The binder, a nanobody, covers a largely helical surface of Biogenesis of lysosome-related organelles complex 1 subunit 7 from Bergeyella porcorum, where exposed hydrophobic side chains lie among lysines and other polar residues.

The target sequence is: MSSGFMATTTTQSPALSNKFKNKTTEVFYASELLSQISTFPKFQNSDLNQEVSLLKNNISEYVYAVQNHNLIRQEEYLYRIEKSYKKIQSIRKTLSPKDDEIINRHLVRIKSNLYQLQSIKRDSLK

The starting nanobody is: EVQLVESGGGLVQPGGSLRLSCAASGRTSRILVVGWFRQAPGQEREFVALISWTTGITDYSDSAKGRFTISRDNAKNTVYLQMNSLKPEDTGVYFCAAVDYDNRDSEYWGQGTQVTVSS

A model of the two together, with the target as the first chain:
Amino acid sequence: MSSGFMATTTTQSPALSNKFKNKTTEVFYASELLSQISTFPKFQNSDLNQEVSLLKNNISEYVYAVQNHNLIRQEEYLYRIEKSYKKIQSIRKTLSPKDDEIINRHLVRIKSNLYQLQSIKRDSLK
Amino acid sequence: EVQLVESGGGLVQPGGSLRLSCAASGRTSRILVVGWFRQAPGQEREFVALISWTTGITDYSDSAKGRFTISRDNAKNTVYLQMNSLKPEDTGVYFCAAVDYDNRDSEYWGQGTQVTVSS
């Protein structure tokens, strides 16, 4: 057996290192999501800003549910996130090209990090 | 590079409490998480708790939940592990580890502090 977590690869416990790395990656994407929603811009469209506020709240609740290992609430808030996303996509049809470009960049980044966080949770259940 | 120094270990009776400290120095601005691990003789290193350096998000092992609390003091670049209701099974060397935001595949480790729970 290796004496610790450094330098040796053949007698080190890969399962322990993997568990720490999985939890670290979960914390990373949760932190990225919370940062992204806190910096989400406001627009001159009040209906859009209202739906964005709902999206931000639903993402925050999803992150909280992940941290508390609450699978039922995770599914509940993913459903609510999808509904908010669809509503925002409908409102985007009425935006200027400049505003549409701005919100699309933010939405793509959020969706990417949500996907990454979901993937970690599925793998940890196996 | 990040350097970590643990302190606060000692001998304590079952049911007692200890507070461990993990002082970080060096390039601390890019630390992503700090975790606590423990290792009993002849056993593998076991995850105890972690905390996000910037957001305060925490996670615990099943054995730590309800008894241990991880916290941070940003002004002192220090992470704490408050251990209550200690049991003989908690005996071991406690290590803190930090993961860098830019290199999430490796950890920086401290030297460890001994915790002994014995009557």
């Amino acid at each position: 057996m290796s004496s610790g977590f450094m330098a040796t690869t053949t007698t080190q416990s890969p399962a322990l290192s993997n568990k720490f790395k999985n939890k670290t990656t979960e914390v990373f994407y949760a932190s990225e999501l919370l940062s992204q929603i806190s910096t989400f811009p406001k627009f001159q469209n009040s209906d859009l800003n209202q739906e964005v506020s709902l999206l931000k709240n639903n993402i925050s609740e999803y992150v909280y549910a992940v941290q508390n290992h609450n699978l039922i609430r995770q599914e509940e808030y993913l459903y609510r996130i999808e509904k908010s996303y669809k509503k925002i996509q409908s409102i985007r049809k009425t935006l200027s090209p400049k505003d549409d470009e701005i919100i699309n960049r933010h939405l793509v980044r959020i969706k990417s990090n949500l996907y990454q966080l979901q993937s970690i949770k599925r793998d940890s259940l196996k | 590079e990040v350097q970590l120094v643990e302190s606060g270990g000692g001998l304590v009776q079952p049911g007692g409490s200890l507070r461990l400290s993990c002082a970080a120095s060096g390039r601390t601005s890019r630390i992503l998480v700090v975790g606590w691990f423990r290792q009993a003789p002849g056993q593998e290193r076991e995850f105890v708790a972690l905390i996000s350096w910037t957001t305060g998000i925490t996670d615990y092992s099943d054995s730590a939940k309800g008894r241990f609390t991880i916290s941070r003091d940003n002004a002192k670049n220090t992470v704490y592990l408050q251990m209550n209701s200690l049991k003989p099974e908690d005996t071991g060397v406690y290590f803190c580890a930090a993961v860098d935001y830019d290199n999430r595949d490796s950890e920086y480790w401290g030297q460890g502090t001994q915790v002994t729970v014995s009557s």

Numbering runs sequentially along each chain, without an antibody scheme. All structures and binding outcomes here are predicted by computation, and none is measured. Each candidate is built from and compared with the reference, the best design so far, which is initially the starting nanobody.

The first candidate, Tyr101Ser, replaces a CDR3 tyrosine that rests against target Phe28 and hydrogen-bonds to target Glu32. Predicted binding is weaker, and the reference stands. No reliable pose emerges, so one can only infer that serine is too short to serve this part of the helix.

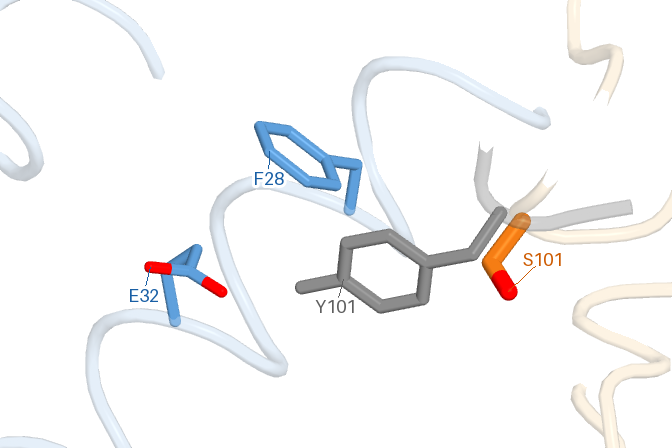
Tyr101Ser is shown beside target Phe28 and Glu32, with the old side chain gray, the new one orange and target residues blue. Only one of the repeated predictions is pictured each time, with dashes for its possible hydrogen bonds; the text goes by what most predictions agree on, which may be fewer bonds.

Ile57Val + Tyr101Gly + Asp105Phe alters the same tyrosine, a CDR2 isoleucine touching target Gln67, and a CDR3 aspartate hydrogen-bonded through backbone to target Lys21. This candidate is a poorer predicted binder and is set aside. Its placement is uncertain, and although glycine removes the tyrosine ring and may loosen the loop, no single replacement can be blamed.

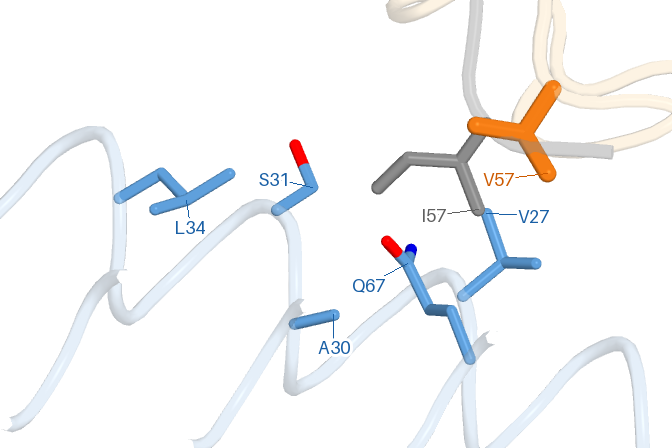
Ile57Val is drawn with target Val27, Ala30, Ser31, Leu34 and Gln67.

Val99Ser changes a CDR3 valine lying against target Phe20 and Thr24. Predicted affinity is higher, making this the new reference. Serine keeps those contacts and adds a hydrogen bond to Thr24. The pose shifts, bringing binder Val33 against target Lys23, Phe47 against target Lys19, and Arg104 against target Thr24. A small hydroxyl-bearing side chain probably suits the neighboring threonine and allows a closer fit.

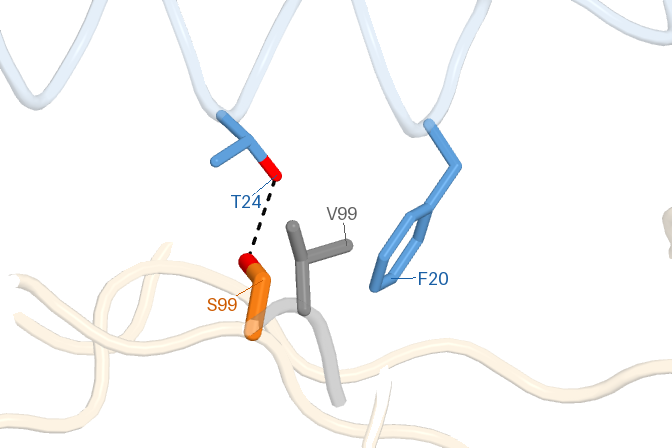
Val99Ser appears with target Phe20 and Thr24.

Glu107Ala shortens a CDR3 glutamate that leans on target Phe20. The replacement is predicted to boost binding and is carried forward. Ala107 now meets target Leu16, as does the binder's framework Trp109. Removing a charge from beside hydrophobic side chains plausibly lets this edge of the interface close.

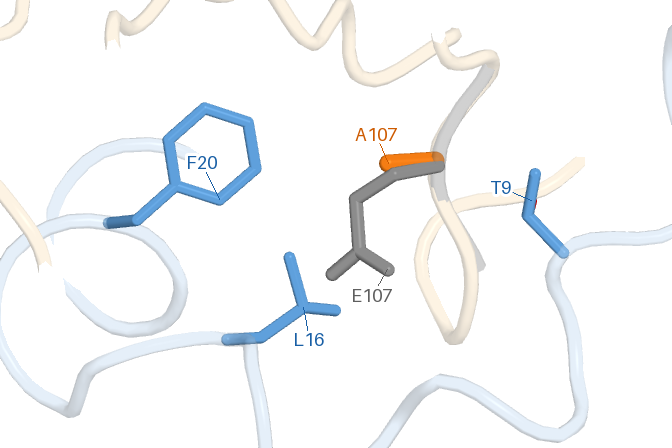
Glu107Ala is shown with target Thr9, Leu16 and Phe20, the old binder laid onto the new pose.

In Leu32Asp + Ser99Leu + Arg104Asp, the original CDR1 leucine covers target Val27 and Phe28, the serine bonds to target Thr24, and the CDR3 arginine lies along target Thr24 and Phe28. Predicted binding is much weaker, so the reference is retained. The model finds no convincing pose. Carboxylates facing a hydrophobic patch and the loss of the serine hydroxyl could each contribute, but their effects cannot be separated.

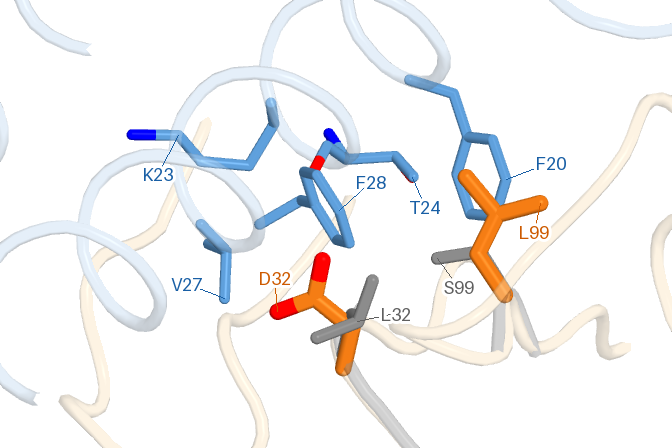
Ser99Leu and Leu32Asp, laid onto the earlier pose, are drawn with target Phe20, Lys23, Thr24, Val27 and Phe28.

Gly35Pro replaces a glycine at the end of CDR1 that only grazes target Phe20. The candidate is far inferior by the score and is discarded. It cannot be placed with confidence. Proline removes a backbone hydrogen-bond donor and may distort the strand facing Phe20.

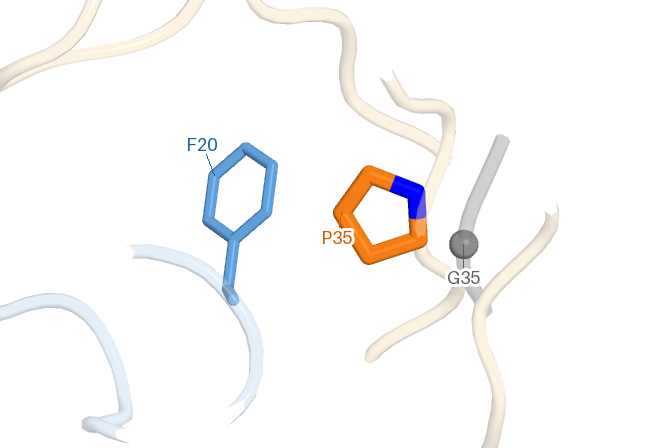
Gly35Pro is shown next to target Phe20.

Ala97Lys, at the base of CDR3, changes another residue in faint contact with target Phe20. Predicted affinity is far lower, and the alanine stays. Without a dependable pose the cause is uncertain, but a long, charged side chain probably fits badly beside the aromatic ring.

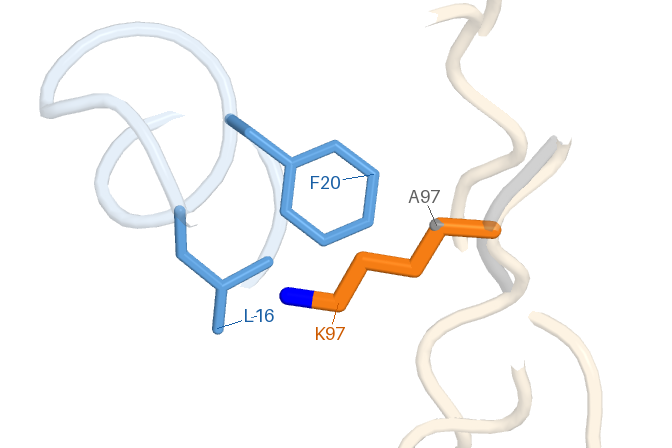
Ala97Lys, laid onto the earlier pose, appears with target Leu16 and Phe20.

Leu50Asp + Thr54Ser + Thr58Ala lies entirely within CDR2. The leucine contacts target Lys19, Phe20 and Lys23, Thr54 brushes target Val27, and Thr58 has no consistent partner. The combination is a better predicted binder and becomes the reference. Asp50 still touches Phe20 and Lys23 and forms a salt bridge with the latter, while Ala58 skims that lysine and Ser54 stays clear of the target. Binder Ile57 gains a backbone hydrogen bond to Lys23, and binder Asp59 trades Lys19 for a salt bridge with Lys23 and a hydrogen bond to target His69. This network around Lys23 is the likely benefit, though credit belongs to the set as a whole.

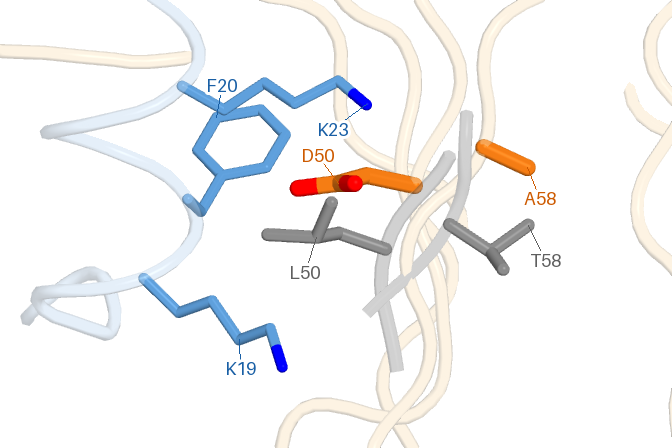
Leu50Asp and Thr58Ala are drawn with target Lys19, Phe20 and Lys23.

Ile57Val + Ala58Thr + Ala107Glu trims the isoleucine that engages target Lys23 and Gln67, and restores the starting residues where alanines touch target Lys23 and Leu16. Predicted binding is much weaker, leaving the reference unchanged. Val57 keeps Gln67 but loses the backbone bond, Thr58 still skims Lys23, and Glu107 returns to target Phe20. Binder Trp109 leaves Leu16, Asp50 leaves Phe20, and the backbone bond between binder Tyr60 and target Lys19 disappears. The glutamate probably undoes the earlier gain, but the CDR2 replacements may share responsibility.

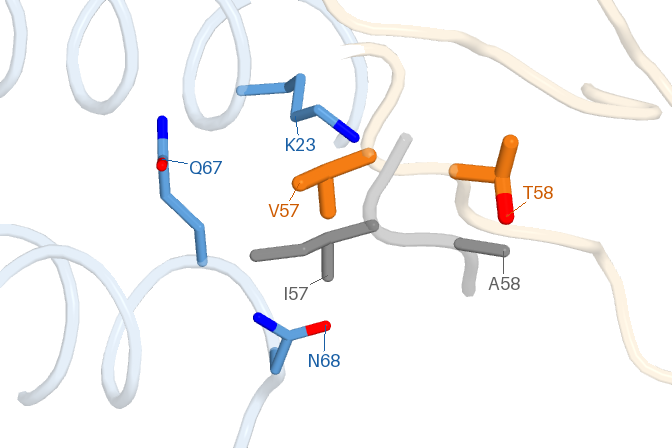
Ile57Val and Ala58Thr appear with target Lys23, Gln67 and Asn68.

Asp59Leu replaces the CDR2 aspartate paired with target Lys23 and His69. It is predicted to diminish binding sharply and is not kept. No trustworthy pose results. Leucine is similar in size but can form neither a salt bridge nor a side-chain hydrogen bond, which suggests that the carboxylate matters here.

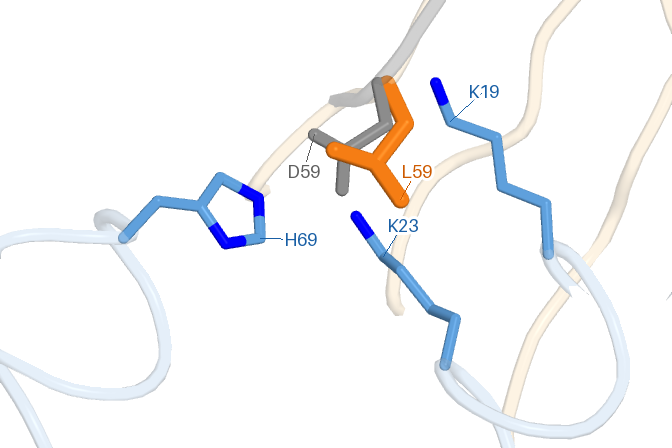
Asp59Leu, laid onto the earlier pose, is shown with target Lys19, Lys23 and His69.

Ser106Thr adds a methyl group to a CDR3 serine in marginal contact with target Ser13 and Leu16. Predicted affinity is essentially unchanged, and the reference holds. Threonine makes no persistent contact, so the serine's light touch probably contributes little.

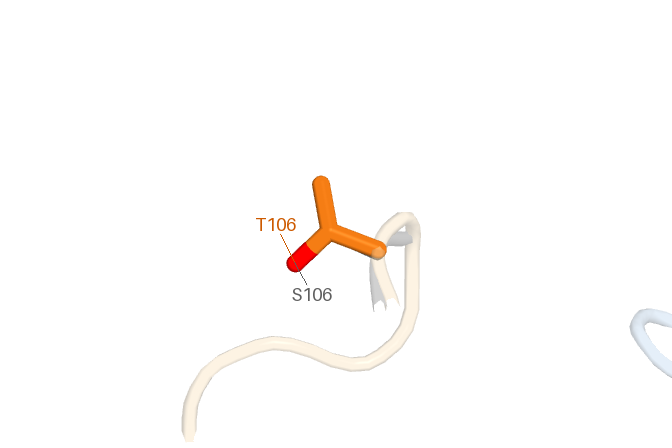
Ser106Thr is shown with the old binder laid onto the new pose and no target residue near enough to draw.

Ile51Trp enlarges a CDR2 residue that just reaches target Lys23. The candidate is inferior by the score and is dropped. Tryptophan finds no stable partner on the target, and the pose moves. Binder Thr55 gains a hydrogen bond to target Gln67 and Ala107 meets target Phe20, but Asp50 leaves Phe20, and the backbone bonds from Ile57 and Tyr60 to target Lys23 and Lys19 are lost. The bulky ring likely disturbs the seating of CDR2.

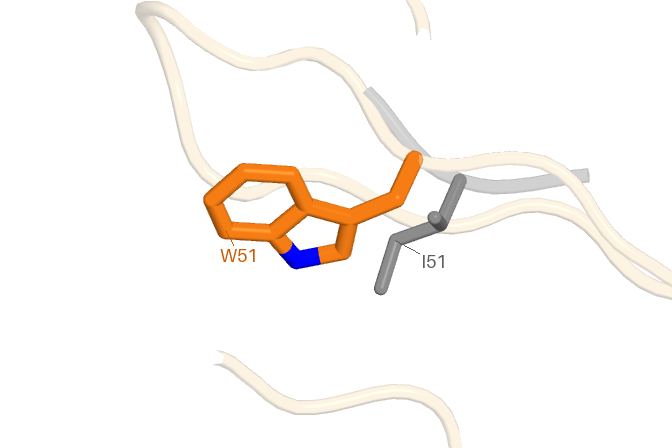
Ile51Trp appears alone, with no target residue close enough to draw.

Tyr101Gln revisits the tyrosine, which in this reference lies against target Phe28 and hydrogen-bonds to target Ser31. Predicted binding is about the same, so the tyrosine remains. Glutamine has no lasting target contact, implying that the ring is dispensable here. The contacts do not explain why serine fared worse, though it was tried in the starting design, which may have depended more on this position.

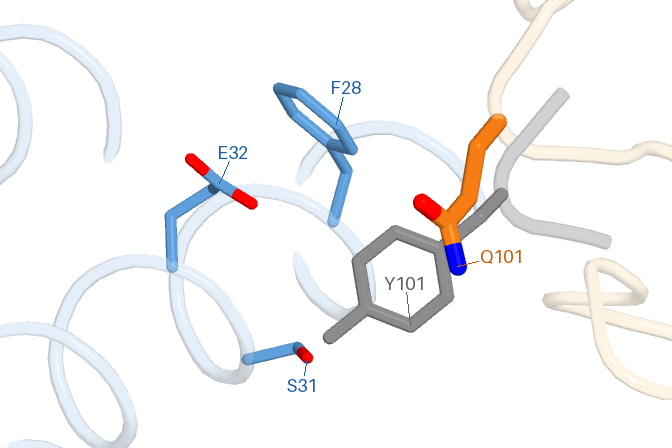
Tyr101Gln is drawn with target Phe28, Ser31 and Glu32.

Ser106Ile puts a larger, hydrophobic side chain where the serine grazes target Ser13 and Leu16. This is a poorer predicted binder, and it is not adopted. Isoleucine reaches target Phe20 as the pose shifts. Binder Phe47 picks up Leu16 and Arg104 hydrogen-bonds to target Tyr29, but Ala107 and Trp109 both lose Leu16. The added bulk seems to displace a more favorable arrangement.

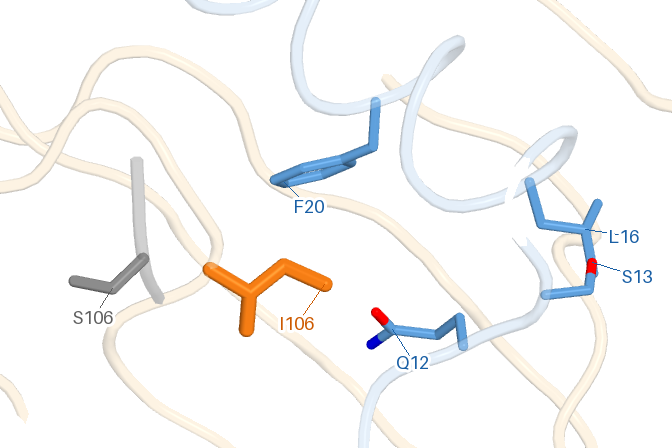
Ser106Ile is shown with target Gln12, Ser13, Leu16 and Phe20.

Ser106Ala removes the hydroxyl from the same serine beside target Ser13 and Leu16. The candidate is comparable by the score, and the reference is kept. Alanine does not consistently touch the target, supporting the view that this position needs only to stay small.

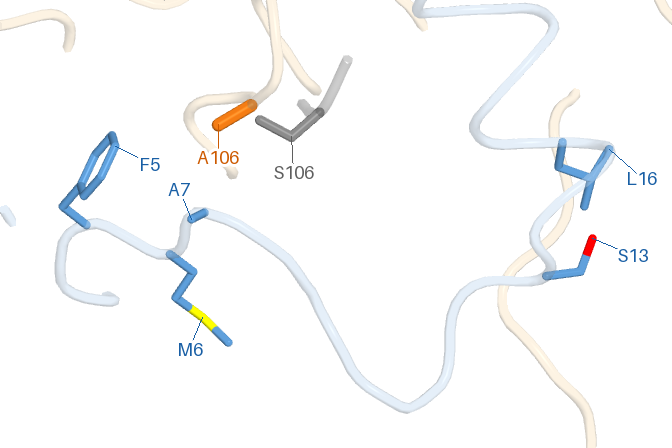
Ser106Ala appears with target Phe5, Met6, Ala7, Ser13 and Leu16.

The best design overall is therefore Leu50Asp + Thr54Ser + Thr58Ala + Val99Ser + Glu107Ala. Its predicted binding is much stronger than that of the starting nanobody, although the modelled interface is only moderately confident.

Its sequence is: EVQLVESGGGLVQPGGSLRLSCAASGRTSRILVVGWFRQAPGQEREFVADISWSTGIADYSDSAKGRFTISRDNAKNTVYLQMNSLKPEDTGVYFCAASDYDNRDSAYWGQGTQVTVSS

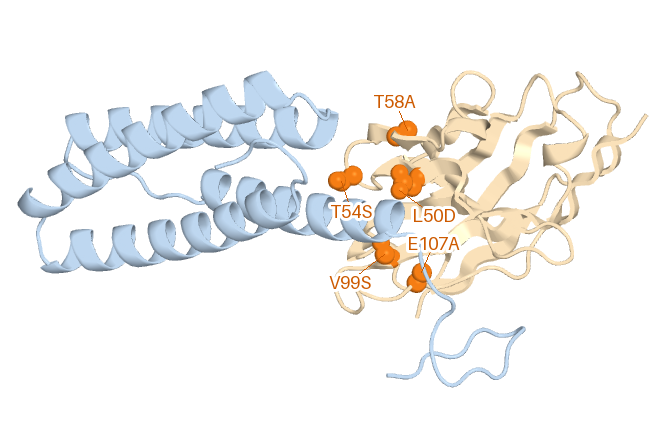
The whole complex shows the target in pale blue and the binder in pale orange, with side chains that differ from the start as orange spheres.

The predictions favor a binder that combines hydrophobic cover with well-placed polar partners. Target Phe20 is enclosed by binder Val33, Phe37 and Phe47, with a small serine at 99 hydrogen-bonding to target Thr24. Target Lys23 is best met by acidic side chains at binder positions 50 and 59, with the clearest evidence for Asp59, while Ile57 and Tyr60 supply backbone bonds to target Lys23 and Lys19. Alanine is preferred to glutamate at 107, where it joins Trp109 against target Leu16. Binder Leu32 and Arg104 cover target Phe28, though neither is tested alone, and position 101 accepts tyrosine or glutamine in the improved design. The predictions argue against proline at 35, lysine at 97, bulky side chains at 51 or 106, serine at 101 in the starting design, and the loss of the carboxylate at 59.